Here is the target, a CENP-V/GFA domain-containing protein from Rhodobacterales: MTQKYSGGCKCGNISYTVNGEVQWKVSCHCNWCQTSSGAAFRTFVLFNESDLEISGDTLKSYEDNGTEHGRPMINQFCSECGTQLGIKVPSMDARHIALGTLDQRKEIEIKDNIWWQESLDFVSFPSNSDVYKTGFWNGTGERILKP

Here is the starting binder, a nanobody of 126 residues: DVQLVESGGGLVQAGGSLRVSCAASGRITDDNLMGWFRQAPGKEREFVAAIDLKHEITYYADSVKGRFTISRDSAKNTVYLQMNSLKPEDTAVYYCAATSEYDMWGFDDEDIYDYWGQGTQVTVSS

This is the structural model for those sequences.
């Protein structure tokens, strides 16, 4: 078993394969994730860069240097269909893949929610989820529920 | 209480390799972030690398990316820093640090690290 995951954009011009395990799976509710996606929050599956192969000539990048946390965030998307593939963070040796582009997305259970302090009022989560006020989290950290 | 003990420092010629390790004792769990900082004489302490123990997501300063590799022993509370293609400017005291609570964007901010080791000297001769 050499290839465990795969995915791509809506039009099929971009495709990727992953030969490795999921490192982290998380929903982020920060203002940046809301605005940059146009959605209520973004959900990612993180893979090690070395396990991920992306192909296709329509992959475009937008580097946003004006983020609230002060780090450049690189949004990657398909220039033909607009599908957001994920985020690249220059100092991380991991790739944030948008859950909706993953062929195996129905096998993924998301339990971690970060930046809840900026979440929209209508958003809720399963009762066994871990919810964090900011990008701060741990297995023993404070669990914060949105009223 | 957490104690961190570095080892493996030493003298190495430029272009060479060296591996330092950090053993943690006390209340360290897979929920911790552990990292390496370094301080050259007369300079401020700077971030080198960090690893999220639960997810094994790794972070690197631009100056070491591609040359240094942080890893952990999954059976132990020990992290390693493999330093390849060493340069004289890598000469510094290398400090291990840990915290159980972290902002994923704050991994290079030394103020979030609650525990620190005594440091191990790495000297790269030209």
């Amino acid at each position: 078993m050499t290839q465990k995951y795969s995915g791509g954009c809506k039009c099929g011009n971009i495709s990727y394969t992953v030969n490795g395990e999921v490192q982290w799976k998380v929903s982020c509710h920060c203002n940046w994730c809301q605005t940059s996606s146009g959605a209520a929050f973004r959900t990612f599956v993180l893979f090690n860069e070395s396990d991920l192969e992306i192909s296709g000539d329509t992959l475009k990048s937008y580097e946003d240097n004006g983020t609230e946390h002060g780090r450049p965030m690189i949004n990657q998307f398909c220039s033909e269909c607009g599908t957001q593939l994920g985020i690249k963070v220059p100092s991380m040796d991991a790739r944030h893949i948008a859950l909706g582009t993953l062929d195996q997305r129905k096998e993924i259970e998301i339990k971690d929610n970060i930046w809840w302090q900026e979440s929209l009022d209508f958003v809720s989560f399963p009762s066994n989820s871990d919810v964090y006020k900011t990008g701060f989290w741990n297995g023993t950290g404070e669990r914060i529920l949105k009223p | 209480d957490v104690q961190l003990v570095e080892s493996g420092g030493g003298l190495v010629q430029a272009g060479g390799s060296l591996r330092v390790s950090c053993a943690a004792s006390g209340r360290i769990t897979d929920d911790n972030l552990m990292g390496w900082f370094r301080q050259a004489p007369g300079k401020e302490r700077e971030f080198v690398a960090a690893i999220d123990l639960k997810h094994e997501i790794t972070y690197y300063a631009d100056s070491v990316k591609g040359r240094f590799t942080i890893s952990r022993d999954s059976a132990k509370n020990t992290v390693y820093l493999q330093m390849n293609s060493l340069k004289p400017e890598d000469t510094a005291v290398y400090y291990c640090a840990a915290t159980s609570e972290y902002d994923m964007w704050g991994f290079d901010d030394e103020d979030i690290y609650d525990y620190w080791g005594q440091g191990t000297q790495v000297t790269v001769s030209s």

Where does the nanobody sit? It lies across a patch of the target built from strand residues such as W24, L46, M73 and D112, and from loops carrying H69, R71, S91 to D93, and G135 to N138. The patch mixes exposed aromatic and greasy surface with a positive charge at R71 and negative charges at D93 and D112. The binder covers it mainly with CDR2 (K54 to Y59) and CDR3 (Y102 to D108), helped by framework residues Y60 and K65. Numbers simply count along each chain, so they follow no antibody numbering scheme.

How far can the answers be trusted? Structures and outcomes alike are computed, not measured; the binding effects are plausible, but they are only predictions. Each variant is compared with the working design, the best binder found up to that point.

## Variant 1: D52G

Good or bad for binding: D52G?

Result: Bad, and by a wide margin, according to the prediction. The working design stays as it is. D52 is in the binder's CDR2, where it makes only slight contact with the target's W137. With G52, the model no longer settles on a trustworthy placement. So light a contact does not explain so large a drop; one possible reason is that glycine, the most flexible residue, loosens the loop.

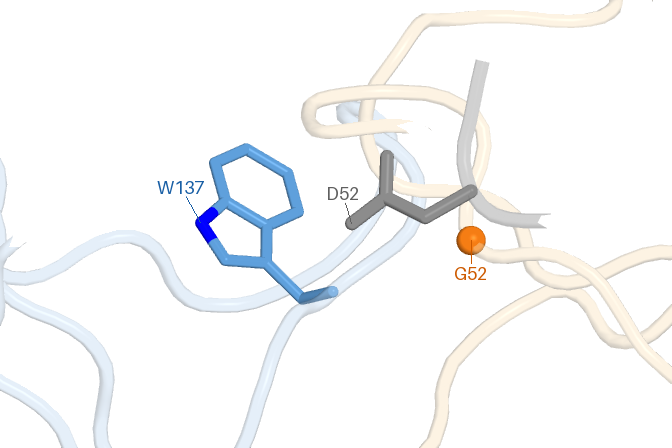
Close-up of D52G, with the old side chain in gray, the new one in orange and the target's W137 in blue. The close-ups each come from a single predicted structure, whose polar contacts are dashed; the discussion ignores those that don't recur across predictions.

## Variant 2: I57M

If you can, please tell me: with the I57M variant, does the binder become less sticky toward the target?

Result: Yes, far less sticky, by prediction, and the swap is dropped. I57, in CDR2, nestles against the target's W24, L46 and M92, a greasy setting that suits its compact side chain. M57 is greasy too, yet no reliable pose emerges. The likely problem is shape rather than polarity, since methionine is longer and more flexible.

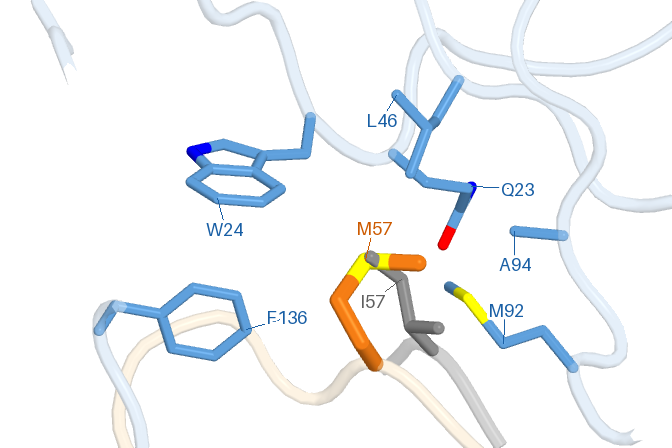
Close-up of I57M with the target's Q23, W24, L46, M92, A94 and F136.

## Variant 3: D31N

If D31N went into the binder, would the complex with the target be more or less stable?

Result: About equally stable, the model suggests, so the working design is unchanged. D31 sits in CDR1 and lightly touches the target's N138; N31 lightly touches W137 instead. The swap removes a negative charge but keeps a similar size and polarity, which may be why so little changes. Two hydrogen bonds elsewhere disappear from the model, E56 to Q23 and Y102 to W137, without a clear predicted cost.

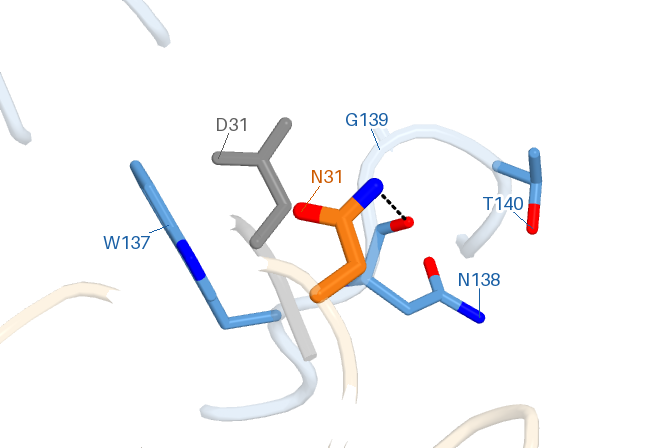
Close-up of D31N with the target's W137, N138, G139 and T140.

## Variant 4: W105D

Suppose W105D were introduced into the binder. What would happen to its binding?

Result: Probably little change at all, and the swap is not carried forward. This is surprising, because W105 in CDR3 covers the target's H69, R71, M73 and V89, and its backbone hydrogen-bonds to R71. D105 keeps that backbone bond but touches only T67 and H69. Perhaps a negative charge near R71 makes up for the lost aromatic surface, though the contacts show no salt bridge between them.

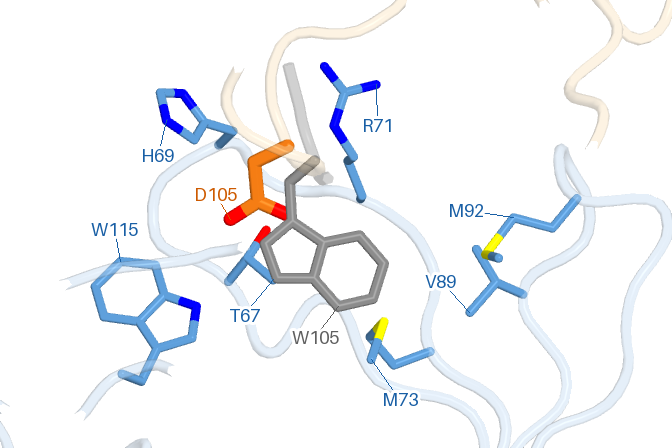
Close-up of W105D with the target's T67, H69, R71, M73, V89, M92 and W115.

## Variant 5: Y102S

Good or bad for binding: Y102S?

Result: Bad, by prediction, and the working design stands. Y102, in CDR3, stacks against the target's W137 and hydrogen-bonds to it through both side chain and backbone. S102 holds no lasting contact with the target, the whole pose shifts, and H55 also leaves W137. Serine is probably too small to replace the aromatic ring.

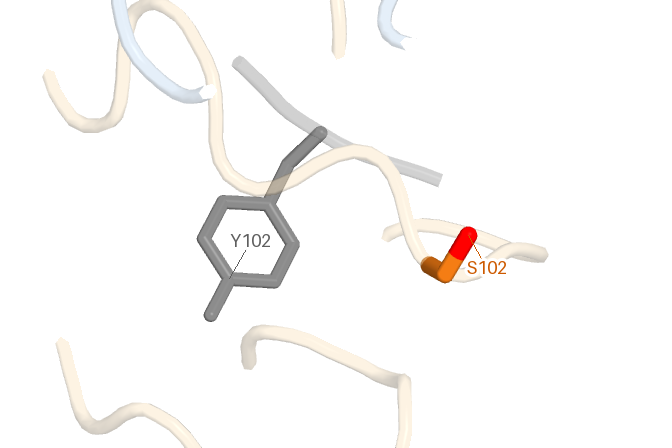
Close-up of Y102S, with the old binder laid onto the new pose; no target residue is close enough to be drawn.

## Variant 6: E101N

If you can, please tell me: with the E101N variant, does the binder become less sticky toward the target?

Result: No, it becomes stickier, by prediction, and N101 joins the working design. E101 is in CDR3, brushing the target's W137 and N138. N101 makes equally light contact with F136, N138 and T140, while W105 gives up its packing against R71. The contacts hardly account for the gain; a neutral, polar side chain may simply sit more easily beside the polar N138 and T140 than a charged one.

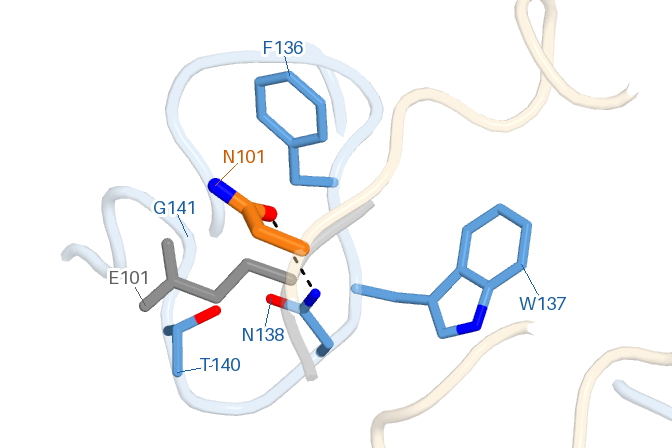
Close-up of E101N with the target's F136, W137, N138, T140 and G141.

## Variant 7: Y102F

If Y102F went into the binder, would the complex with the target be more or less stable?

Result: About equally stable, by prediction, and Y102 is kept. In the working design Y102 packs against the target's W137 and hydrogen-bonds to it. F102 lacks the hydroxyl, loses that bond, and only skims F136, W137 and N138. Set beside the weaker Y102S, this suggests that the aromatic ring matters more here than the hydroxyl.

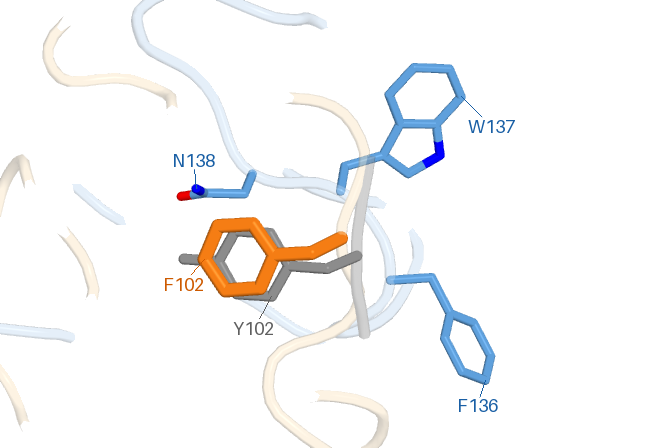
Close-up of Y102F with the target's F136, W137 and N138.

## Variant 8: Y59S

Suppose Y59S were introduced into the binder. What would happen to its binding?

Result: It would probably weaken a great deal, so the swap goes no further. Y59, at the end of CDR2, lays its ring against the target's M92. S59 instead hydrogen-bonds to the backbone of S91, and the pose moves: H55 loses its bond to W24, and Y60 loses its backbone pairing with S91. A few new contacts form, but the small serine probably cannot replace the surface that tyrosine offers M92.

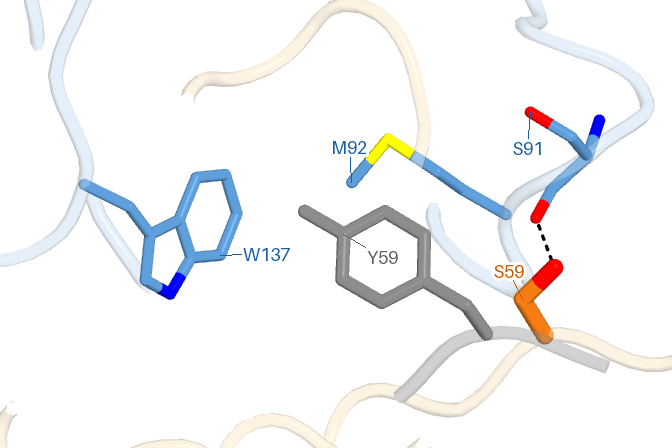
Close-up of Y59S with the target's S91, M92 and W137.

## Variant 9: Y59E

Good or bad for binding: Y59E?

Result: Bad, again by a large predicted margin, and Y59 remains. The same packing on the target's M92 is at stake, and with E59 the model finds no dependable pose. Glutamate is larger than serine but charged and not aromatic, so it is probably a poor partner for a greasy methionine.

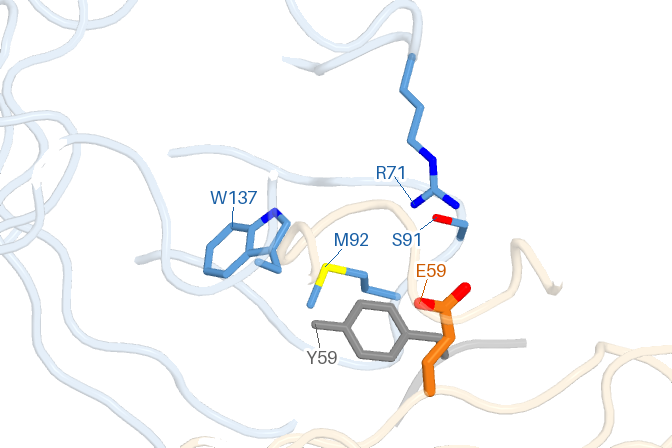
Close-up of Y59E with the target's R71, S91, M92 and W137.

## Variant 10: D108L

If you can, please tell me: with the D108L variant, does the binder become less sticky toward the target?

Result: Yes, less sticky, by prediction, and D108 is retained. D108 lies late in CDR3 and forms a salt bridge with the target's R71. L108 has no charge to offer and merely brushes R71 and S91. D103 gains packing on G135, but the loss of the charge pair is the likely reason for the decline.

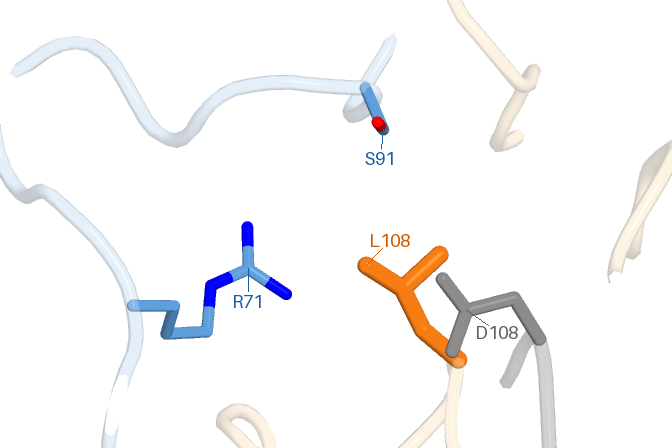
Close-up of D108L with the target's R71 and S91.

## Variant 11: T58G

If T58G went into the binder, would the complex with the target be more or less stable?

Result: More stable, by prediction, and G58 joins N101 in the working design. T58 is in CDR2, where its backbone pairs with the backbone of the target's D93. G58 keeps that pairing and adds another backbone hydrogen bond to D93. Nearby, K65 now packs on P90, and W105 is back against R71. This position seems to work through its backbone, so removing the side chain probably costs little.

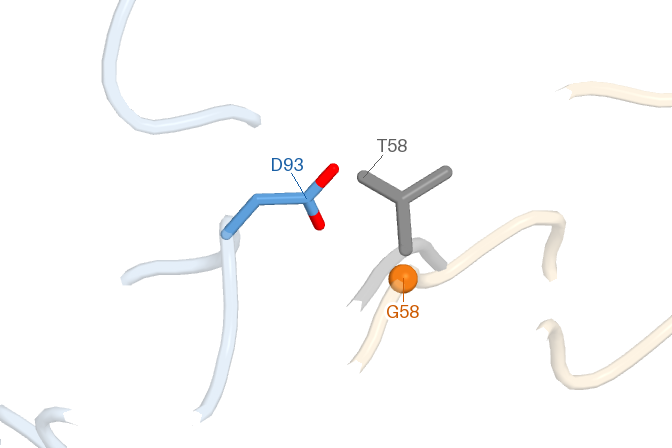
Close-up of T58G with the target's D93.

## Variant 12: D108R

Suppose D108R were introduced into the binder. What would happen to its binding?

Result: It would probably weaken severely, and the working design keeps D108. The salt bridge with the target's R71 is again what the swap removes, but R108 goes further than L108 by placing a positive charge near another one. Repulsion is the likely reason that no credible pose is found.

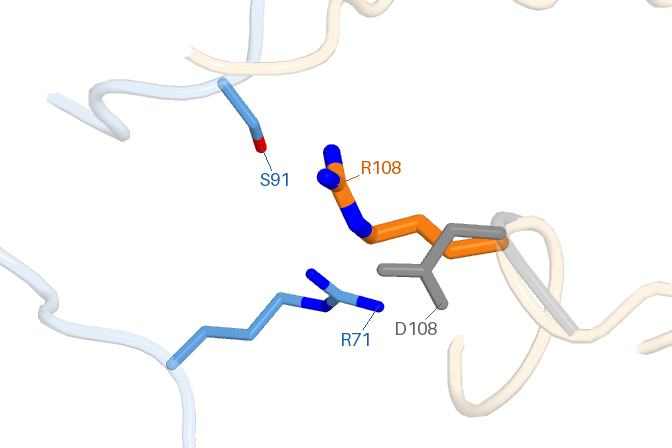
Close-up of D108R, laid onto the earlier design's pose, with the target's R71 and S91.

## Variant 13: H55R

Good or bad for binding: H55R?

Result: Good, by prediction, so R55 joins G58 and N101 in the working design. H55, in CDR2, packs on the target's W24 and hydrogen-bonds to it. R55 gives up the hydrogen bond but still packs on W24, and it gains a salt bridge with D112. That pairing of opposite charges probably outweighs what is lost, including the packing of Y102 on W137.

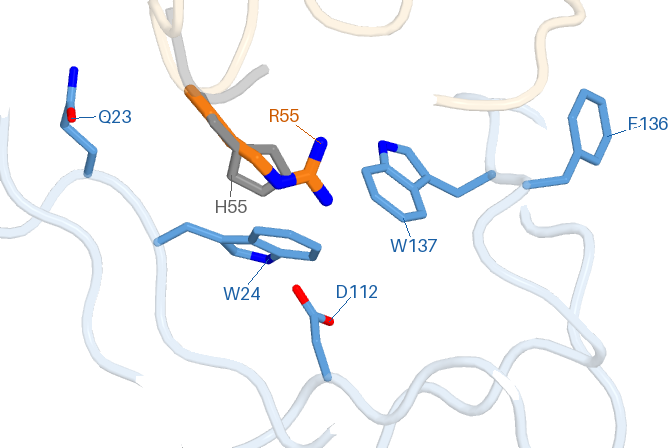
Close-up of H55R with the target's Q23, W24, D112, F136 and W137.

## Variant 14: D103S

If you can, please tell me: with the D103S variant, does the binder become less sticky toward the target?

Result: Yes, less sticky, by prediction, and D103 stays. D103 is in CDR3 and makes only faint contact with the target's T134 and G135. S103 actually packs on F136, so the contacts do not explain the decline. The lost negative charge may matter in some way they do not show.

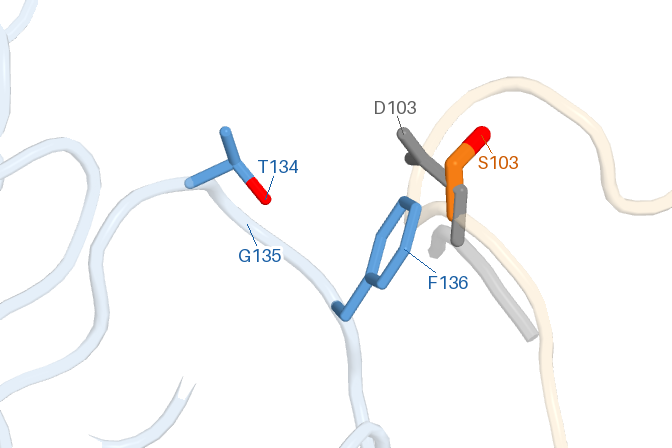
Close-up of D103S with the target's T134, G135 and F136.

## Variant 15: Y102I

If Y102I went into the binder, would the complex with the target be more or less stable?

Result: Much less stable, by prediction, and the working design keeps Y102. By now Y102 only grazes the target's F136, whereas I102 packs on W137, so the contacts alone would not foretell this drop. Isoleucine is greasy but not aromatic, and as with serine, losing the ring may be the trouble.

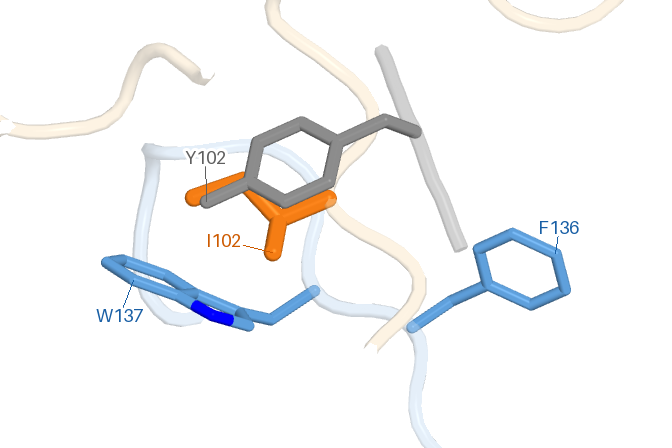
Close-up of Y102I with the target's F136 and W137.

## The final design

Which binder comes out best? It is the working design with E101N + T58G + H55R, predicted to bind far better than the start, with moderate confidence in its interface: DVQLVESGGGLVQAGGSLRVSCAASGRITDDNLMGWFRQAPGKEREFVAAIDLKREIGYYADSVKGRFTISRDSAKNTVYLQMNSLKPEDTAVYYCAATSNYDMWGFDDEDIYDYWGQGTQVTVSS

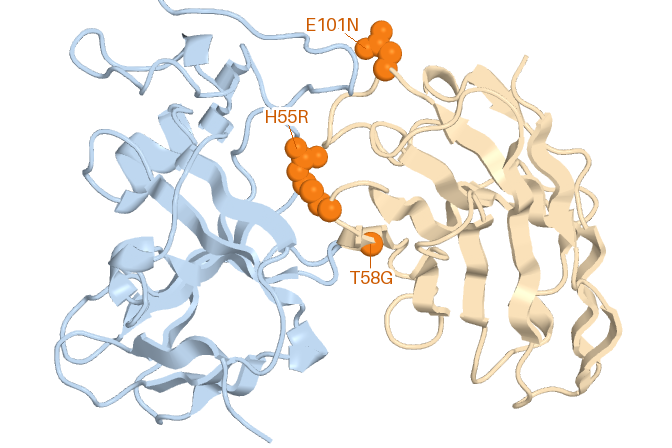
The whole final complex, with the target in pale blue, the binder in pale orange, and the side chains that differ from the start as orange spheres.

## What does this target want from a binder?

The predictions favor matching charge with opposite charge. Position 108 wants an aspartate facing the target's R71: leucine loses the salt bridge, and arginine fares worse still. Position 55 favors arginine, which reaches D112 while still covering W24.

They also favor a snug fit on the greasy surface. Position 57 wants isoleucine, since even methionine is predicted to fail. Position 59 wants tyrosine over M92, and neither a small polar residue nor a charged one replaces it. Position 102 wants an aromatic ring: phenylalanine does about as well as tyrosine, while serine and isoleucine do not, though isoleucine was tried in a later working design.

At position 58, glycine is preferred, with the backbone holding D93. At position 101, asparagine is preferred over glutamate, for reasons the contacts leave unclear. Aspartates 52 and 103 are best left alone despite their faint contacts, at least where glycine and serine are the alternatives. Positions 31 and 105 look more forgiving, as D31N and W105D change little.

What should be avoided, then? Chiefly, a positive charge facing R71, the loss of the aromatic ring at 59 or 102, and the assumption that a residue with few contacts is free to change.